The target was a DUF4936 domain-containing protein from Burkholderiales, possibly just one domain of it. The site comprised two helical stretches and an adjoining loop, rich in alanine and leucine, and the binder was a 116-residue nanobody.

Target sequence: MARRLYVYYRVPQALLAATVAAVRQVQTALAAAHPGLQTELLRRPELRDGEVTLMETYAGPLSEAVFAAITQATSALPQPRHSEWFQPLE

Starting nanobody: EVQLQASGGGLVQAGGSLRLSCAASRSIFSMIYMGWYRQAPGKQRELVASIFIDGTTLYPDSVKGRFAISRDNAENTVYLQMNSLKPEDTAVYYCNTLDLSAELFWGQGTQVTVSS

Predicted structure:
Amino acid sequence: MARRLYVYYRVPQALLAATVAAVRQVQTALAAAHPGLQTELLRRPELRDGEVTLMETYAGPLSEAVFAAITQATSALPQPRHSEWFQPLE
Amino acid sequence: EVQLQASGGGLVQAGGSLRLSCAASRSIFSMIYMGWYRQAPGKQRELVASIFIDGTTLYPDSVKGRFAISRDNAENTVYLQMNSLKPEDTAVYYCNTLDLSAELFWGQGTQVTVSS
């Protein structure tokens, strides 16, 4: 079943470039390892308390095994991470 | 498969320094990142530093310029320099790596104890 996972957190603006580079390296590896997995990295347009809100998105066949792989691979990225699940409306 | 060996822990007084080492069984250029984590009794494991293949480093606010991660490519080793240590830094410290296939490998822990 196609599902979408959204993972978000805030980072100081001074660390934005480093954080984006780190996330992209992890997402690229995950997408290569899991056929059909689509990834994006988004941000809120506005700052909140001087910080940027980043959102990692994961879409496709998100089995429990793929979700576990995402969780494990992203352990070196900013913490805490907030996760929400969505599914497309039919 | 990657094997990781973490070492360098010990007992140190508050304000002191320690340097942890994490030696990898394969070239660190075959790894997306190497990371250092710690787990204090009764707490969840938390990231304290990471270094990515492109040289990018990340740190949480809790270690605020006190910790520095570095690597020695010739020795396939990553280091965590810990300065200005506080009793709240007391934990078992672990390293891990994510390889190019997005598989995660953990090393055994090394105990760090910071006395007040």

All structures here were computed, and every verdict on binding came from a prediction about the interface, with nothing measured. Numbering runs sequentially along each chain, without an antibody scheme. Each candidate was compared with the parent sequence, meaning the best design up to that point.

The first candidate changed phenylalanine 52 to serine in CDR2 and alanine 102 to serine in CDR3. Phe52 had rested against the target's Ala22, Gln25 and Leu77, and Ala102 against its Ala29 and Leu30. The variant looked like a far worse binder in the prediction. It could not be placed reliably, perhaps because both mutations put a hydroxyl where nonpolar contact had been.

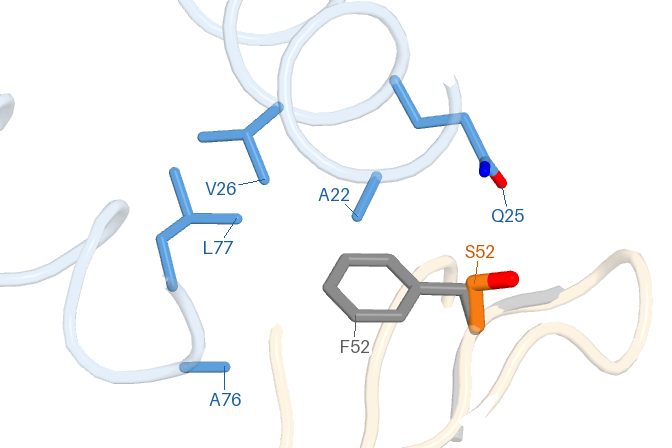
Phenylalanine 52 to serine, overlaid on the parent's pose near Ala22, Gln25 and Leu77, with the old side chain gray, the new one orange and target residues blue. Each close-up shows one of several predicted models, with close polar atoms joined by dashes; the text goes by what most predictions agree on, which may be fewer bonds.

Next came isoleucine 32 to valine in CDR1 and isoleucine 53 to serine in CDR2. Ile32 had touched the target's Gln25 and Ala29, while Ile53 only grazed Gln25. Predicted recognition of the target improved, and this became the parent sequence. Val32 now met Gln25 and Val26, and Ser53 hydrogen-bonded to Gln25, although the binder's Tyr33 lost its bond to target Ser75. A hydroxyl plausibly suited the glutamine's amide better than a hydrocarbon did, but either mutation could have driven the gain.

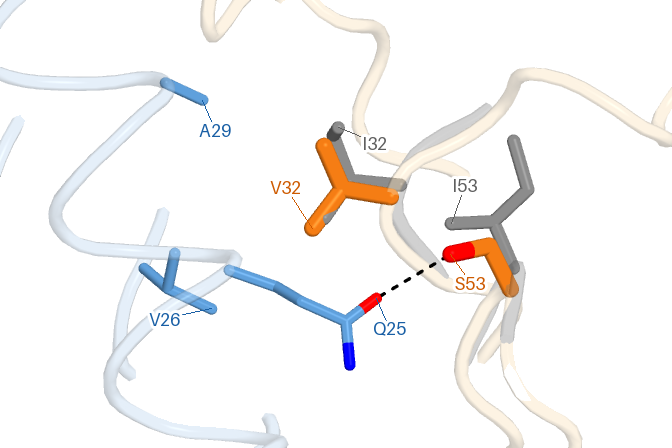
Isoleucine 32 to valine and isoleucine 53 to serine, beside target Gln25, Val26 and Ala29.

Alanine 102 to tyrosine was paired with leucine 104 to phenylalanine, both in CDR3. The old residues had contacted the target's Ala29 and Leu30, and its Gln72, respectively. I'd call the pair a heavy loser for predicted binding. No dependable binding mode emerged, and a tyrosine ring may have been too large for the alanine's space.

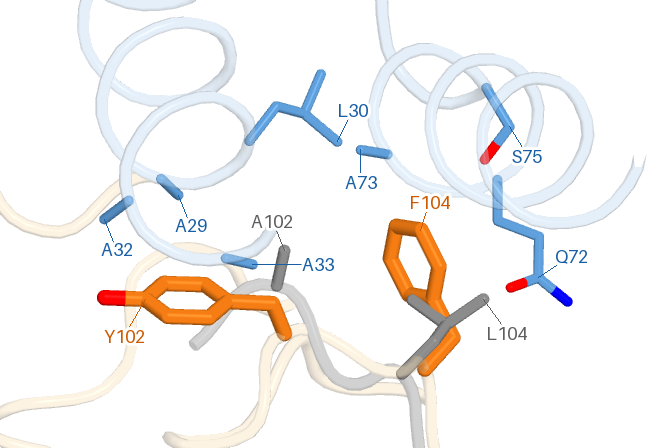
Alanine 102 to tyrosine and leucine 104 to phenylalanine, with target Ala29, Leu30 and Gln72.

Another candidate changed phenylalanine 29 to serine in CDR1 and threonine 56 to isoleucine in CDR2. Phe29 had no consistent target contact, and Thr56 lay against the target's Ala18. The computed consequence was strengthened binding, so both were kept. Ser29 made no lasting contact either, and Ile56 stayed on Ala18. Isoleucine may have been a better nonpolar match for that methyl group, though the contacts did not explain the gain.

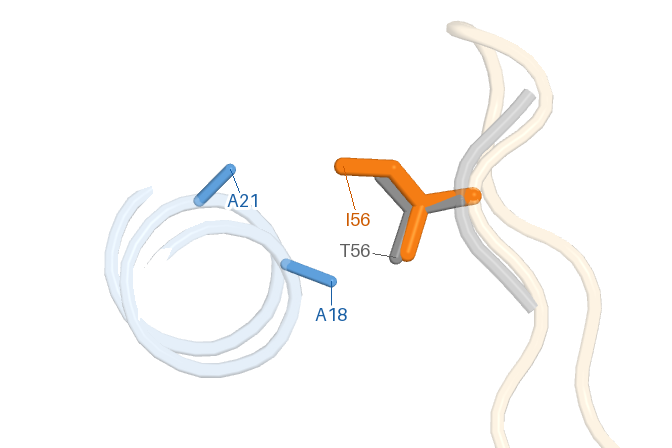
Threonine 56 to isoleucine, near target Ala18 and Ala21.

Serine 50 to leucine and phenylalanine 52 to isoleucine followed, both in CDR2. Ser50 had touched the target's Ala76 and hydrogen-bonded to its backbone, while Phe52 spanned Ala22, Gln25 and Leu77. Together the mutations strongly disfavored binding in the model. Leu50 touched Ala76 without the bond, Ile52 reached Ala21 but lost Leu77, and the binder's framework Tyr37 let go of target Ser75. The grip on the target's loop had apparently loosened.

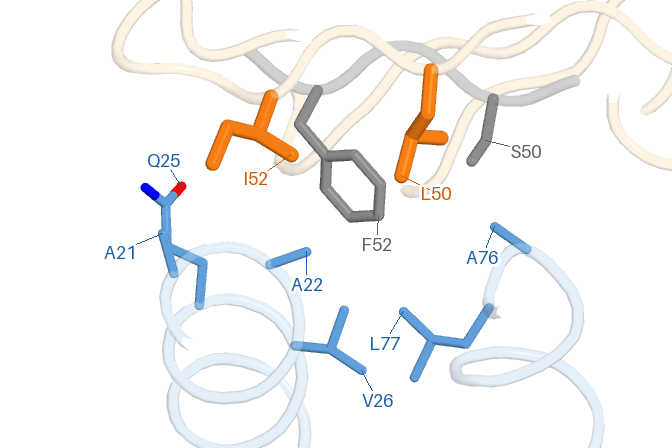
Serine 50 to leucine and phenylalanine 52 to isoleucine, with target Ala21, Ala22, Ala76 and Leu77.

Isoleucine 56 to threonine, a reversion at the contact with target Ala18, was combined with leucine 104 to phenylalanine, at the contact with target Gln72. This was expected to lower affinity. Both new residues kept the same partners. The result fitted a preference for isoleucine at 56, but the phenylalanine could also have been responsible.

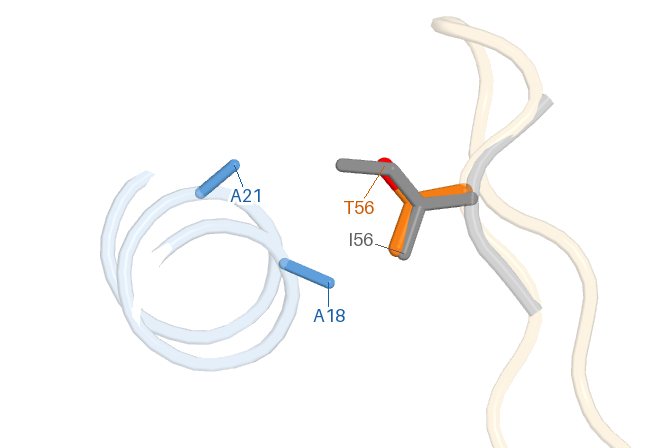
Isoleucine 56 to threonine, beside target Ala18 and Ala21.

The next candidate combined phenylalanine 52 to tryptophan with leucine 104 to phenylalanine. Phe52 had covered the target's Ala22, Gln25 and Leu77, and Leu104 its Gln72. The modelled variant looked like a worse binder than the parent sequence. Phe104 stayed on Gln72 and Trp52 additionally reached Val26 and Ala76, but the binder's Val32 lost Val26 and its Leu58 lost Leu77. The larger ring may have gained surface at its neighbors' expense.

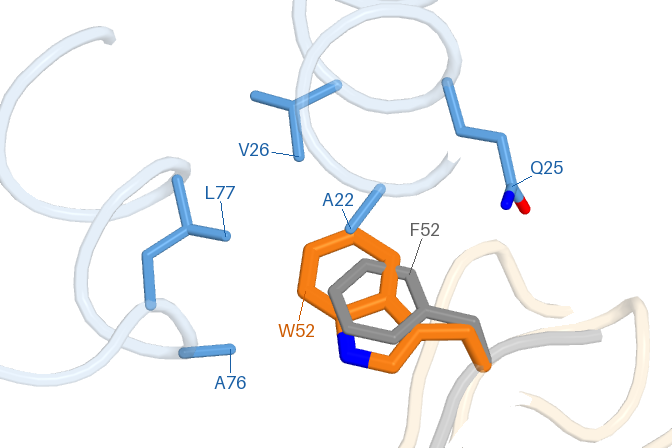
Phenylalanine 52 to tryptophan, among target Ala22, Gln25, Val26, Ala76 and Leu77.

Serine 50 to isoleucine came with leucine 100 to valine in CDR3. Ser50 had bonded to the target's Ala76 backbone, and Leu100 just brushed its Ala29. Computed recognition was much poorer. Val100 remained marginal, while Ile50 touched Ala76 without bonding. As with leucine at 50, the binder's Tyr37 lost target Ser75 and its Tyr33 lost the nonpolar contact with Ala73, suggesting that bulk here disturbed the surrounding interface.

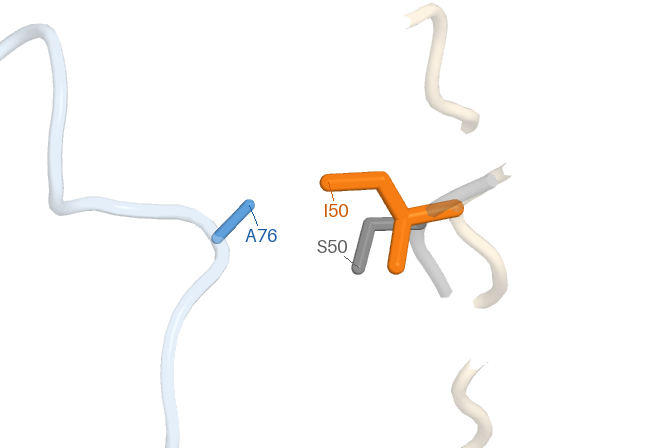
Serine 50 to isoleucine, next to target Ala76.

Then came valine 32 to arginine and leucine 104 to serine. Val32 had sat against the target's Gln25 and Val26, and Leu104 against its Gln72. I'd call this a loser for predicted binding, by a wide margin. The model found no convincing arrangement. A long, charged side chain probably fitted poorly beside Val26, and serine offered less surface to Gln72.

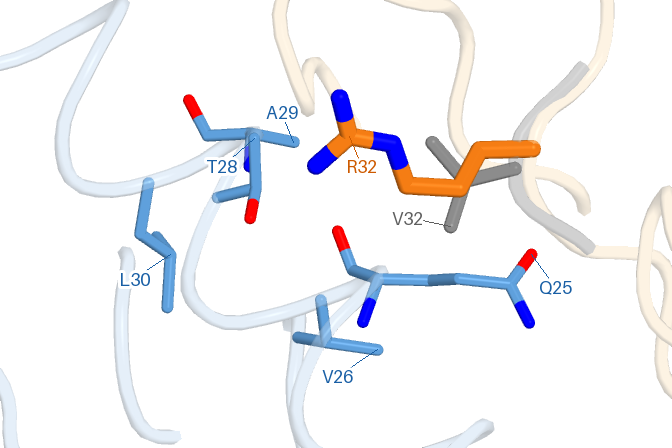
Valine 32 to arginine, overlaid on the parent's pose near target Gln25, Val26 and Ala29.

Aspartate 54 to asparagine in CDR2 was tried with aspartate 99 to alanine in CDR3. Asp54 had hydrogen-bonded to the target's Gln25, and Asp99 skimmed its Ala29. The predicted consequence was stronger binding, making this the parent sequence. Asn54 bonded to the Ala18 backbone instead, and Ala99 had no regular contact. The binder's Phe52 exchanged Gln25 for Ala76, Ile56 gained Thr19, and Leu98 gained Val26. Asparagine can donate a hydrogen bond where aspartate normally cannot, and shedding charge near this uncharged surface may also have helped.

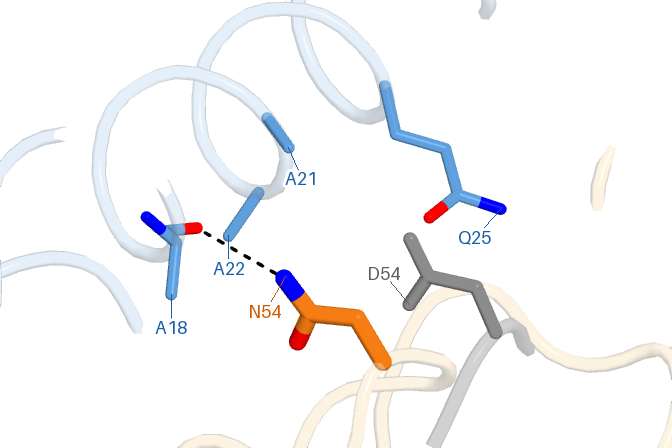
Aspartate 54 to asparagine, with target Ala18, Ala21, Ala22 and Gln25.

Serine 50 to arginine and alanine 102 to leucine replaced two small residues, one bonded to the target's Ala76 backbone and the other nestled against its Ala29 and Leu30. These mutations heavily disfavored modelled binding. The complex could not be predicted with confidence, plausibly because one or both positions lacked room.

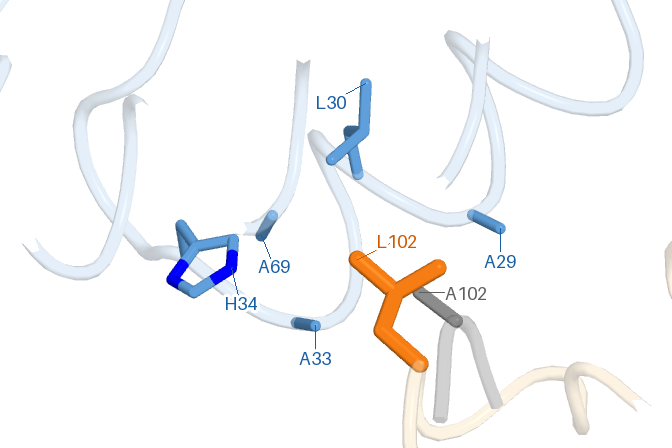
Alanine 102 to leucine, near target Ala29, Leu30 and Ala33.

Phenylalanine 52 to leucine was paired with isoleucine 56 to valine. Phe52 had contacted the target's Ala22, Ala76 and Leu77, and Ile56 its Ala18 and Thr19. The pair was expected to lower affinity sharply. Leu52 retained only Ala22, and Val56 only Ala18. Both remained hydrophobic but seemed too small to reach as far, leaving position 52 without its link from helix to loop.

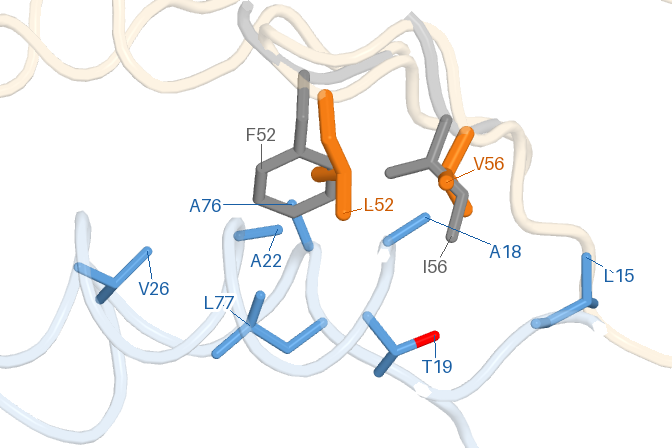
Phenylalanine 52 to leucine and isoleucine 56 to valine, with target Ala18, Thr19, Ala22, Ala76 and Leu77.

Phenylalanine 52 to tryptophan returned, now with leucine 104 to arginine. Phe52 had bridged the target's Ala22, Ala76 and Leu77, while Leu104 met its Gln72. By prediction, this looked like a much worse binder. Its placement was unresolved. An earlier tryptophan variant had still docked, so the arginine was a suspect, although the parent had also changed since then.

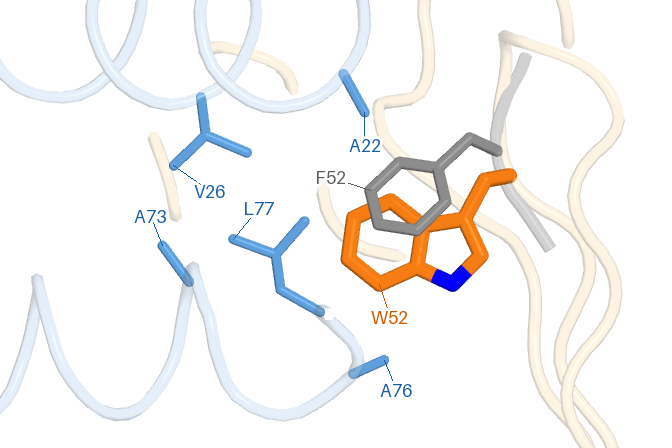
Phenylalanine 52 to tryptophan, near target Ala22, Val26, Ala76 and Leu77.

Within CDR3, leucine 98 to valine accompanied leucine 100 to lysine. Leu98 had touched the target's Val26 and Ala73, whereas Leu100 had only glancing contact with its Gln25 and Ala29. Predicted recognition was far poorer, and no trustworthy complex resulted. Valine may have been too short to span the two helices, or the added charge may have been unwelcome.

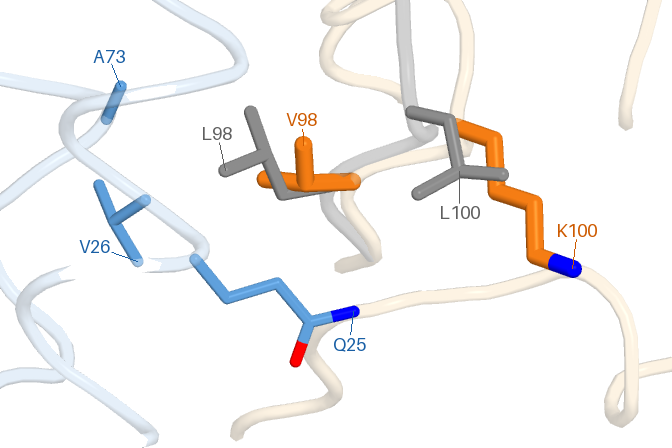
Leucine 98 to valine and leucine 100 to lysine, overlaid on the parent's pose with target Gln25, Val26 and Ala73.

Serine 101 to glycine and leucine 104 to tyrosine also lay in CDR3. Ser101 had grazed the target's Ala33, and Leu104 leaned on its Gln72. I'd call the combination a loser for computed binding. Gly101 stayed peripheral, while Tyr104 touched Gln72 and Ala73 and hydrogen-bonded to Ser75 and the Gln72 backbone. The richer contacts did not account for the decline, though glycine might have made the loop floppier.

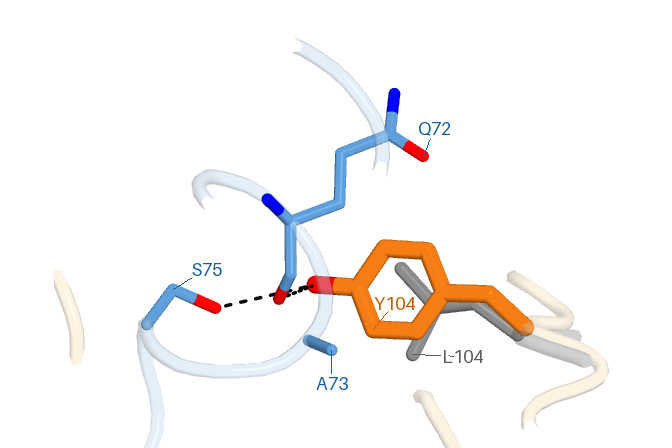
Leucine 104 to tyrosine, with target Gln72, Ala73 and Ser75.

Valine 32 to threonine came with serine 101 to threonine. Val32 had contacted the target's Gln25 and Val26, and Ser101 hardly reached its Ala33. The modelled consequence was greatly weakened binding. Both threonines kept those partners, but the binder's Asn54 lost its bond to Ala18, Ile56 lost Thr19, and Leu47 lost Gln79. Threonine resembles valine in shape, so its polarity beside Val26 may have been the cost.

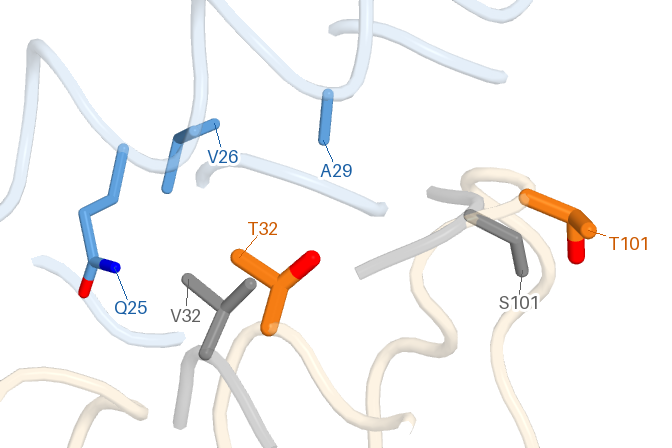
Valine 32 to threonine and serine 101 to threonine, with target Gln25, Val26 and Ala29.

Serine 50 to arginine was then combined with leucine 58 to isoleucine in CDR2. Ser50 had bonded to the target's Ala76 backbone, and Leu58 lay along its Leu77 and Pro78. The mutations strongly disfavored predicted binding. As in the other Arg50 candidate, the nanobody found no reliable position, which cast more suspicion on arginine than on the conservative swap at 58.

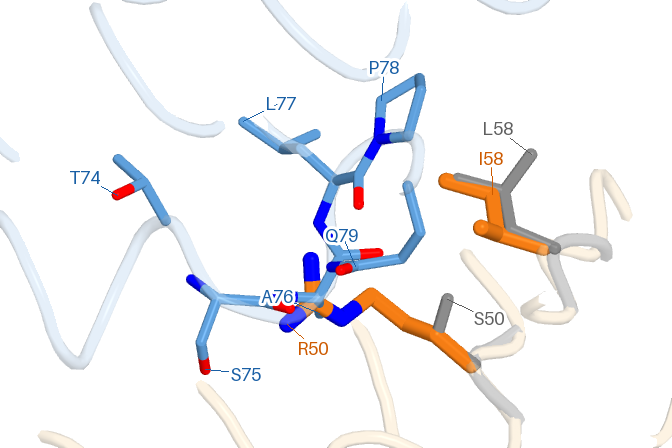
Serine 50 to arginine and leucine 58 to isoleucine, overlaid on the parent's pose by target Ala76, Leu77 and Pro78.

Serine 101 to alanine and leucine 104 to valine altered the faint contact with target Ala33 and the firmer one with target Gln72. They were expected to lower affinity. Both contacts persisted and the binder's Tyr33 and Trp106 gained hydrogen bonds to Gln72, but Asn54 lost its bond to Ala18 and Ile56 lost Thr19. The nanobody may have shifted slightly, at the expense of CDR2.

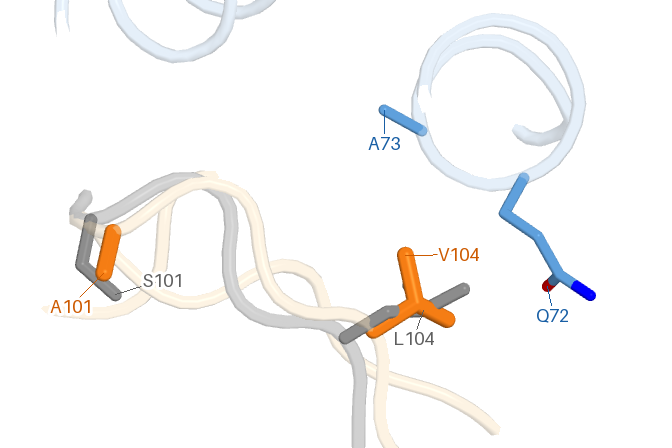
Serine 101 to alanine and leucine 104 to valine, with target Gln72 and Ala73.

The best design overall was the candidate that introduced Asn54 and Ala99, which also carried Ser29, Val32, Ser53 and Ile56. It was predicted to bind far better than the starting nanobody, with a confidently modelled interface.

Its sequence: EVQLQASGGGLVQAGGSLRLSCAASRSISSMVYMGWYRQAPGKQRELVASIFSNGITLYPDSVKGRFAISRDNAENTVYLQMNSLKPEDTAVYYCNTLALSAELFWGQGTQVTVSS

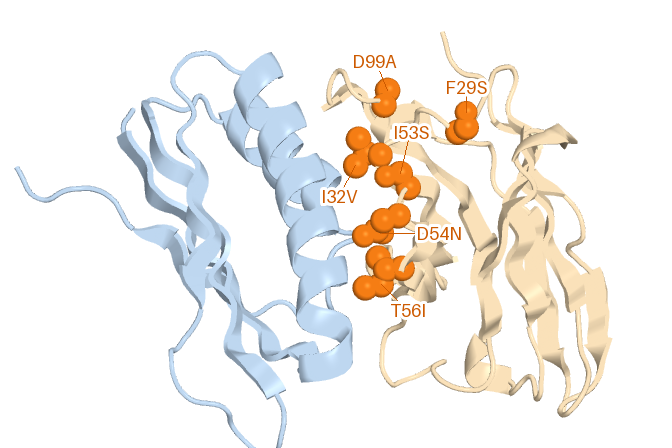
The whole final complex, with the target pale blue, the binder pale orange and side chains that differ from the start as orange spheres.

Since mutations always came in pairs, single-position preferences remain inferences. The predictions favored medium-to-large nonpolar side chains over the target's helices and loop: binder Phe52 across Ala22, Ala76 and Leu77, Ile56 on Ala18 and Thr19, Leu98 between Val26 and Ala73, and Leu104 on Gln72. They favored compact nonpolar residues at binder positions 32 and 102, with valine by Val26 and alanine by Ala29 and Leu30.

The favored hydrogen bonds came from neutral side chains: binder Ser50 to the Ala76 backbone, Ser53 to Gln25, and Asn54 to the Ala18 backbone. Binder Tyr33 and Tyr37, never mutated, held the target's Ala73 backbone and Ser75. The predictions argued against added bulk at 50 or 102, polar replacements at 32 or 102, any of the tested substitutes at 52 or 104, and new positive charges at the interface. Extra contacts at one position were no guarantee of better predicted binding.